Engineer: The starting design is a nanobody against a Chloroflexota phosphoribosyl transferase.

Target: MEISSAKVLFNDRYDAGHQLAQRLTEYQGHSVIVLAIPNGGVPVGLGIARALDAELDLVIVRKIPLPLNPEAGFGAVADDGTVILNEELVKKAGLSQQQINDQVARVRDAIRQRSLLYRKERPLVLLRGKTVIVTDDGLASGFTMKAAVESVRRRHPGQVVIAVPVASAAAMEQITPIADSVVTIAVGSMARFAVVNFYRHWHDLRDAEVIQCLEEWRSRRFGPERSIEEPASQRRGRGLFRHSQS

Nanobody, numbered sequentially: EVQLVESGGRLVRTGGSLRLSCAASGFTIYSYTMGWFRQAPGKEREVVAAIRGFNGKTTHASFVKGRFTISRDNAKNTVYLQMNSLKPEDTAVYYCAAQLGARFAPPKLFEYWGQGTQVTVSS

Here is the predicted structure of the unmutated complex.
Amino acid sequence: MEISSAKVLFNDRYDAGHQLAQRLTEYQGHSVIVLAIPNGGVPVGLGIARALDAELDLVIVRKIPLPLNPEAGFGAVADDGTVILNEELVKKAGLSQQQINDQVARVRDAIRQRSLLYRKERPLVLLRGKTVIVTDDGLASGFTMKAAVESVRRRHPGQVVIAVPVASAAAMEQITPIADSVVTIAVGSMARFAVVNFYRHWHDLRDAEVIQCLEEWRSRRFGPERSIEEPASQRRGRGLFRHSQS
Amino acid sequence: EVQLVESGGRLVRTGGSLRLSCAASGFTIYSYTMGWFRQAPGKEREVVAAIRGFNGKTTHASFVKGRFTISRDNAKNTVYLQMNSLKPEDTAVYYCAAQLGARFAPPKLFEYWGQGTQVTVSS
Repeated sequence: MEISSAKVLFNDRYDAGHQLAQRLTEYQGHSVIVLAIPNGGVPVGLGIARALDAELDLVIVRKIPLPLNPEAGFGAVADDGTVILNEELVKKAGLSQQQINDQVARVRDAIRQRSLLYRKERPLVLLRGKTVIVTDDGLASGFTMKAAVESVRRRHPGQVVIAVPVASAAAMEQITPIADSVVTIAVGSMARFAVVNFYRHWHDLRDAEVIQCLEEWRSRRFGPERSIEEPASQRRGRGLFRHSQS
Repeated sequence: EVQLVESGGRLVRTGGSLRLSCAASGFTIYSYTMGWFRQAPGKEREVVAAIRGFNGKTTHASFVKGRFTISRDNAKNTVYLQMNSLKPEDTAVYYCAAQLGARFAPPKLFEYWGQGTQVTVSS
């Protein structure tokens, strides 16, 4: 759906994930990994992972704030250390290399702390050869998604799909060249694009809710066949968050 | 109201050329993956060619590679299929379809469809 003015399309992020999953049925039966950009992407990613019976994990990405305007960002950093800069804005803002380095270092520290909180000591999910669906609750500028996808590409996926409930036309232009597919429910062409305006209920997603989504899905996928051990069983996965029921 | 209207289908001799047009109204084709599909009697509808939304990257089915070319004119909100070196096997109803975003997906995932235009290639 292409729209020229904001309207409520989703009750909340869980509803948005459910609706988005209906657009992803072609990936049923593929080896799929869903990577959500926290925090807002996690409920959306959960809906996709449920519909596709896929593993759910994170790709932690943060905007790099301008020194004098923290609400605006001039790039993004991903949890593997990938940095993407908006070179045009860097030049326009007159940022020195030292200013850039200082802001990037602060963001890297913040990412490290969030990674410890959400992932603890769990190993990263293997992406080689997989269909990787990268998601968020919406895309305004696309820079955080660009950083996420660049980080994912370094892990050698078979293909990269970007799936978000809503994106600005500007974000779509930024991300279309870097993905094998881009799936969305709505594209907004209005001058002031805000993801929140497409949601009836919007709240700051707390760390505890992120952790709960991940643990709930991991708990459901881990174990049913392991808890009924008869003979023999087989052997199984290694410290991973397996699927399990089909 | 969203509409896709195909035109240009006609009878043409083997080896001939034909250009199909698909005029879109009610939406902007720039944001949509536009596709040409065809259906011969008794067969399932199959993808012929597609052009991705936004960046305009194209794909063509292997059975038409080198003979057919999809293109678009965003200012006219129109998609084209240039068909060269036509064969009797190309005889079918040709459909235009649209899907939001930049993806190449099975026919069932396309949101909007035209009525079709008949192409007949005589020997």

How does it sit?

Analyst: The structures and binding effects here, however plausible, are computed, not measured. In CDR1, Thr28 and Ser31 hydrogen-bond to target Glu2, and Tyr30 to target Glu173. CDR2's Phe54 rests on target Met172, Thr176 and Val187. CDR3 lies along the target strand around Val182 and reaches the helix carrying Arg23 and Glu26.

Engineer: Binder Ser31 hydrogen-bonds to target Glu2, and binder Glu111 forms a salt bridge with target Arg23. Is binding lost with S31F and E111Q?

Analyst: No, predicted binding rises sharply, making this mutant the running best. Phe31 lies against target Glu2, Ala169, Val187 and Ser189, while Gln111 only grazes Arg23. The ring may bury nonpolar surface that serine cannot, though neither substitution is isolated.

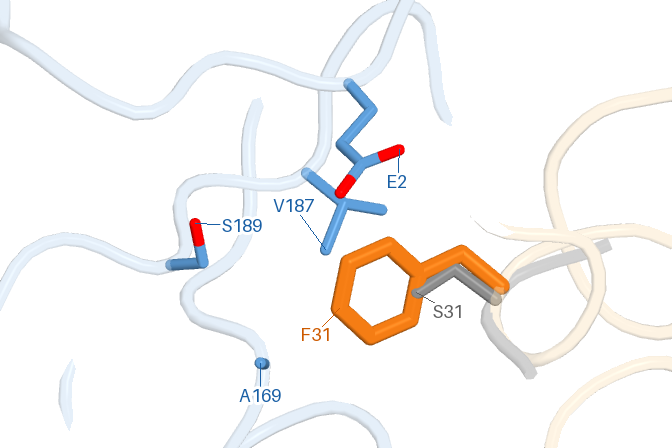
S31F, with the old side chain gray, the new one orange, and target Glu2, Ala169, Val187 and Ser189 blue. These views use one predicted model apiece and draw its polar contacts as dashes; the text goes by what most predictions agree on, which may be fewer bonds.

Engineer: Binder Leu100 contacts target Met1 and Thr184 through Val187. Does L100I leave binding intact?

Analyst: Yes, and it improves predicted binding, so it joins the running best. Ile100 keeps target Met1, Thr184 and Val187. Elsewhere, binder Phe54 gains target Glu173, and binder Leu109 eases off target Glu26. Isoleucine's branching near the backbone may steady the loop against the strand.

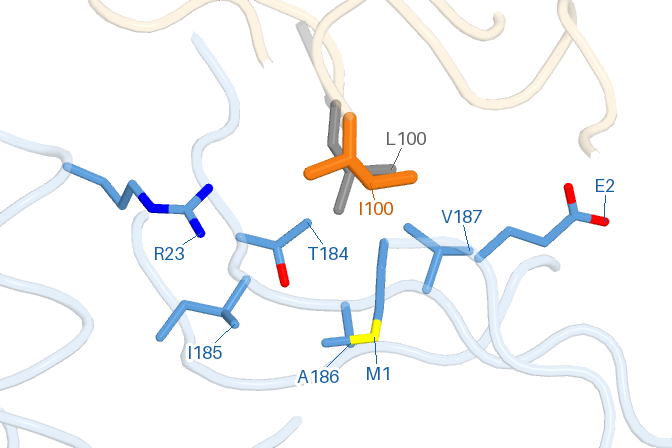
L100I beside target Met1, Thr184 and Val187.

Engineer: Binder Phe54 covers target Met172, Glu173, Thr176 and Val187. Binder Ala102 touches Thr176 and pairs backbones with target Val182. Are F54A and A102T neutral together?

Analyst: No, they're predicted to be very detrimental, and no reliable pose emerges. Removing the ring probably sacrifices hydrophobic contact, and threonine may crowd the backbone pairing.

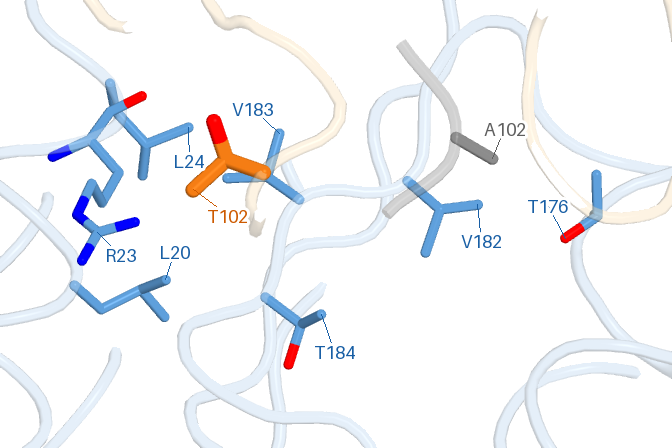
A102T overlaid on the earlier pose, near target Thr176 and Val182.

Engineer: Binder Gly101 grazes target Met172, Val182 and Thr184, and binder Lys108 brushes target Thr25. Do G101M and K108L weaken binding?

Analyst: Yes, greatly, in the prediction. The mutant's placement is uncertain. Methionine may not fit where glycine sits, but losing the lysine could also matter.

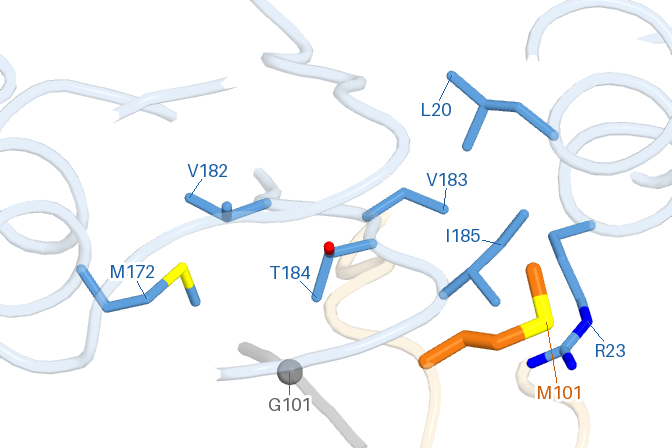
G101M overlaid on the earlier pose, near target Met172, Val182 and Thr184.

Engineer: Binder Ile100 meets target Met1, Thr184 and Val187, and binder Ala102 meets target Thr176 and Val182. How do I100L and A102G change affinity?

Analyst: They're expected to lower it steeply, with no dependable contacts to inspect. Leucine is already the less favored residue at 100, and glycine may add to the cost by removing a methyl group and loosening the loop.

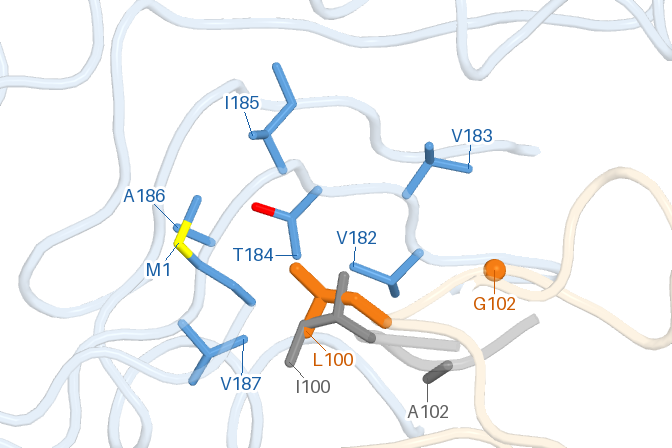
I100L and A102G overlaid on the earlier pose, near target Met1, Val182 and Thr184.

Engineer: Binder Gly101 sits lightly by the target's Val182 strand, and binder Ala105 skims target Glu26. With G101W and A105E, would binding get stronger?

Analyst: No, it's predicted to weaken greatly instead. No clear pose results, but tryptophan could clash with the strand, and glutamate could repel Glu26.

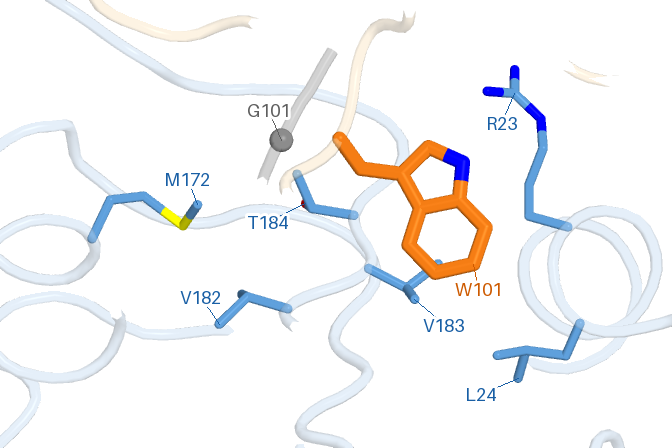
G101W overlaid on the earlier pose, near target Arg23, Met172 and Val182.

Engineer: Binder Tyr30 hydrogen-bonds to target Glu173, and binder Phe31 covers the patch around target Ala169 and Val187. Is binding lost with Y30S and F31T?

Analyst: Yes, modelled binding declines sharply, and the arrangement is unresolved. Small polar side chains probably cannot span the surface these rings cover, though their separate shares are unknown.

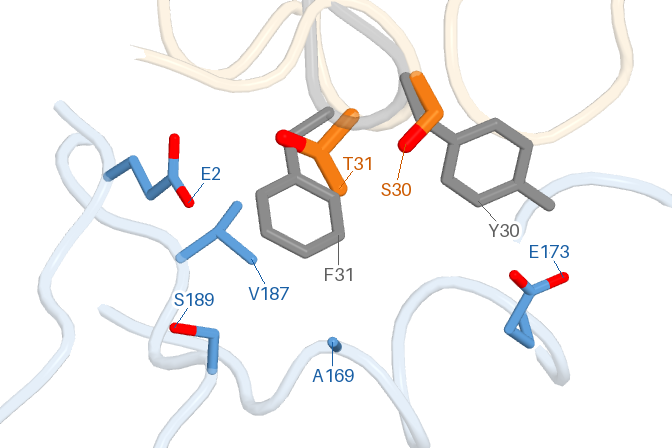
Y30S and F31T overlaid on the earlier pose, near target Ala169, Glu173 and Val187.

Engineer: Binder Ile100 rests against target Met1, Thr184 and Val187. Does I100M leave binding intact?

Analyst: No, it severely impairs predicted binding, leaving no trustworthy pose. Isoleucine, leucine and methionine are all hydrophobic, so shape seems to matter, with the flexible, unbranched chain fitting worst.

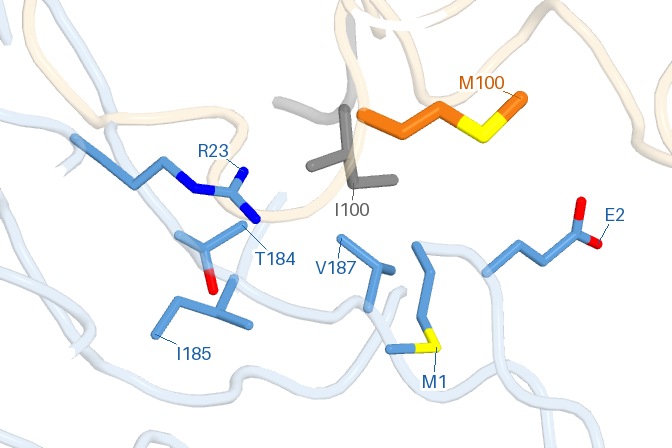
I100M overlaid on the earlier pose, near target Met1, Thr184 and Val187.

Engineer: Binder Pro106 leans on target Glu26. Is P106Y neutral as far as binding goes?

Analyst: No, it's computed to be highly detrimental. The new contacts are uncertain. Proline may hold a bend in CDR3, or tyrosine may be too bulky beside the helix.

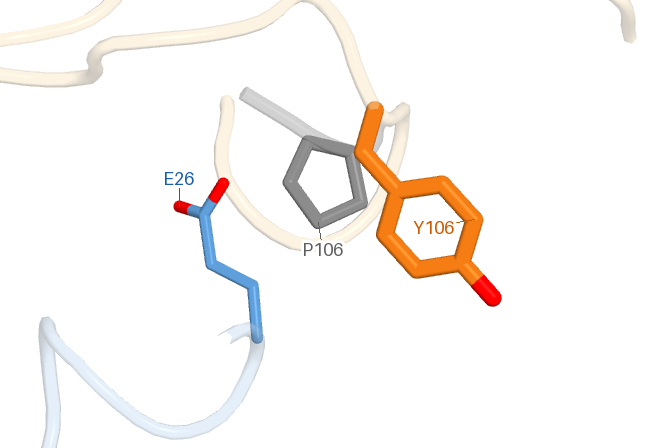
P106Y overlaid on the earlier pose, near target Glu26.

Engineer: Binder Tyr32 and Arg52 hydrogen-bond to the target backbone at Glu2 and Asp180, respectively. Do Y32R and R52N weaken binding?

Analyst: Yes, predicted binding falls a long way, without a settled pose. Asparagine may be too short to reach Asp180, and arginine may poorly replace the ring lying against Glu2.

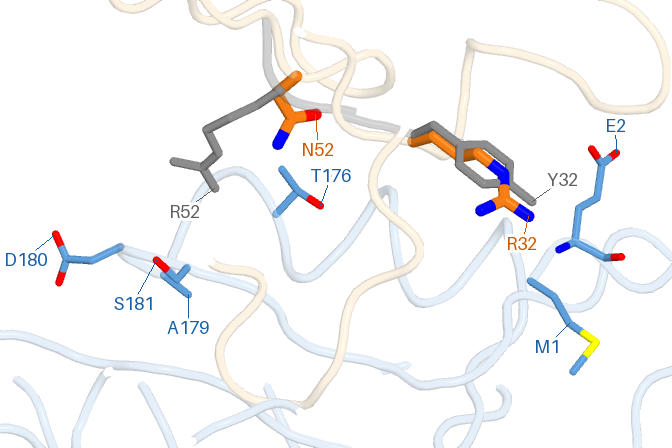
Y32R and R52N overlaid on the earlier pose, near target Glu2 and Asp180.

Engineer: Binder Tyr32 holds target Glu2, while binder Gly101 scarcely meets target Met172, Val182 and Thr184. How do Y32L and G101I change affinity?

Analyst: They probably lower it greatly, judging by the prediction, which cannot place this mutant reliably. Leucine lacks tyrosine's hydrogen-bonding hydroxyl, and isoleucine may crowd the strand. Either could be responsible.

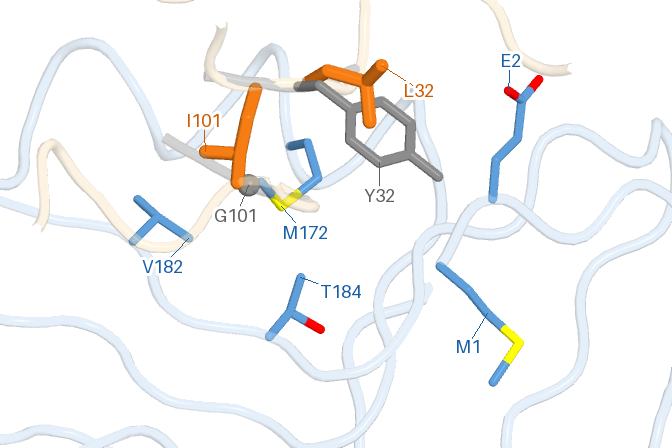
Y32L and G101I overlaid on the earlier pose, near target Glu2, Met172 and Val182.

Engineer: Binder Arg103 forms a salt bridge with target Glu26, bonds to the target backbone at Arg23, and lies across target Ser181 and Val183. Binder Gly101 skims that strand. With G101E and R103E, would binding get stronger?

Analyst: No, it's expected to become much weaker, with no convincing pose. Reversing the charge likely turns attraction to Glu26 into repulsion, and Glu101 may bury an unpaired charge.

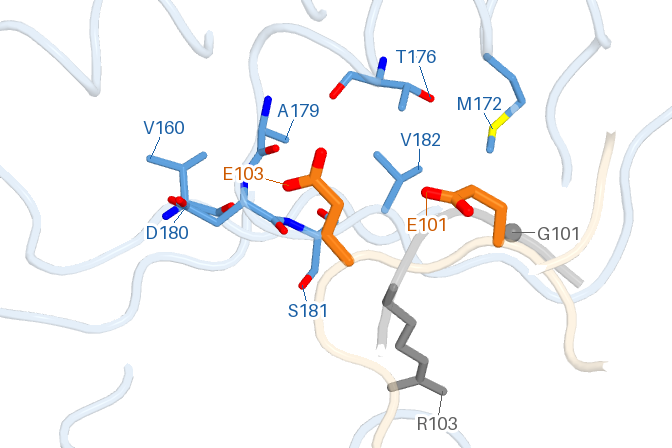
G101E and R103E overlaid on the earlier pose, near target Met172, Ser181 and Val182.

Engineer: Binder Lys108 makes only glancing contact with target Thr25. Is binding lost with K108E?

Analyst: Yes, computed binding declines steeply, and the placement becomes unreliable. So slight a contact doesn't explain that, although repulsion from neighboring target Glu26 is possible.

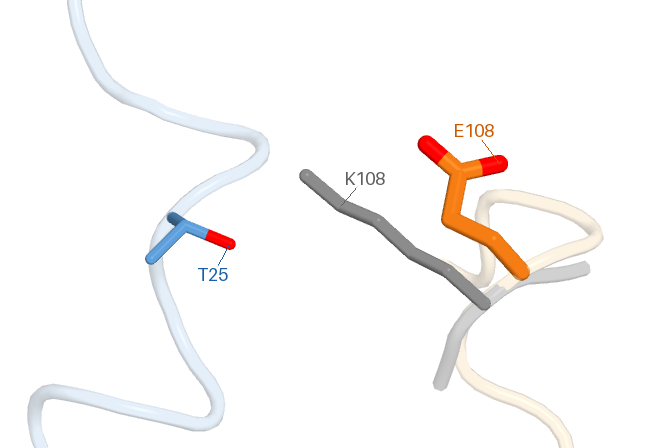
K108E overlaid on the earlier pose, near target Thr25.

Engineer: Binder Phe31 touches target Glu2, Ala169, Val187 and Ser189, and binder Tyr32 bonds to Glu2's backbone. Do F31Y and Y32G leave binding intact?

Analyst: No, they badly impair modelled binding, and the contacts can't be trusted. Glycine removes a ring and may loosen CDR1, while the added hydroxyl at 31 may suit its partly nonpolar patch poorly.

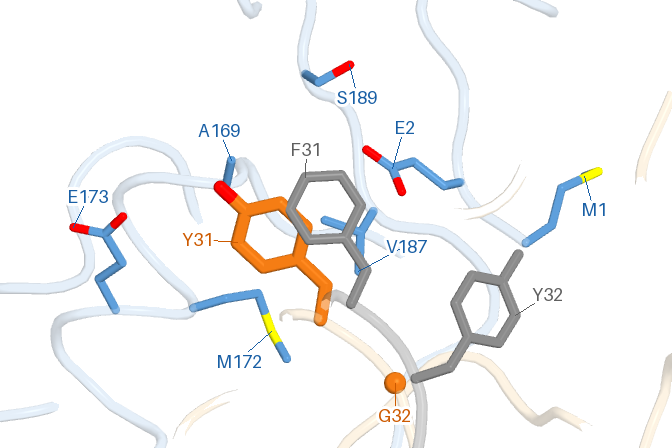
F31Y and Y32G with target Glu2, Ala169 and Val187.

Engineer: Binder Leu109 brushes target Gln22, Arg23 and Glu26, and binder Gln111 grazes target Met1 and Arg23. Are L109F and Q111E neutral together?

Analyst: No, they're predicted to be beneficial, and this mutant becomes the running best. Phe109 settles against Arg23, and binder Phe54 gains target Ala169. Glu111 stays in light contact, without its original salt bridge. An aromatic face against arginine plausibly helps, but so might glutamate's charge at a distance.

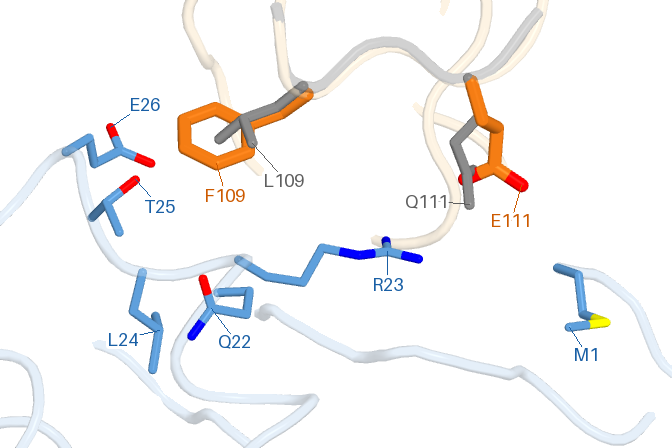
L109F and Q111E beside target Met1, Gln22, Arg23 and Glu26.

Engineer: Which design ranks best overall?

Analyst: The one carrying S31F, L100I and L109F, predicted to bind far better than the start: EVQLVESGGRLVRTGGSLRLSCAASGFTIYFYTMGWFRQAPGKEREVVAAIRGFNGKTTHASFVKGRFTISRDNAKNTVYLQMNSLKPEDTAVYYCAAQIGARFAPPKFFEYWGQGTQVTVSS

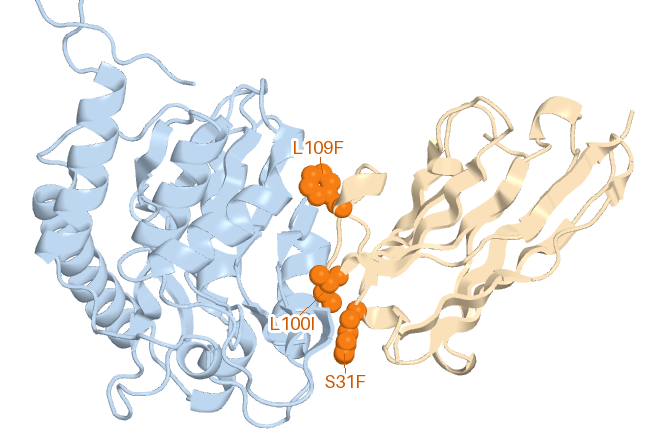
The final complex, target pale blue and binder pale orange, with side chains that differ from the start as orange spheres.

Engineer: What does this target want from a binder?

Analyst: The predictions favor aromatic rings at binder positions 30, 31, 32 and 54, covering target Glu2, Val187 and the helix from Ala169 to Thr176. Along the target strand, they favor binder Ile100 for shape, Ala102 for close backbone pairing, and Arg52 for reaching backbone oxygens. At the other helix, the best design sets binder Arg103 against target Glu26, binder Lys108 in a hydrogen bond with target Thr25, and binder Phe109 against target Arg23.

In the binder, they disfavor methionine at 100, tyrosine replacing Pro106, and glutamate at 108. On the less certain evidence of paired substitutions, they also disfavor enlarging Gly101, replacing Ala102 or either interface arginine, and stripping rings from CDR1 or CDR2.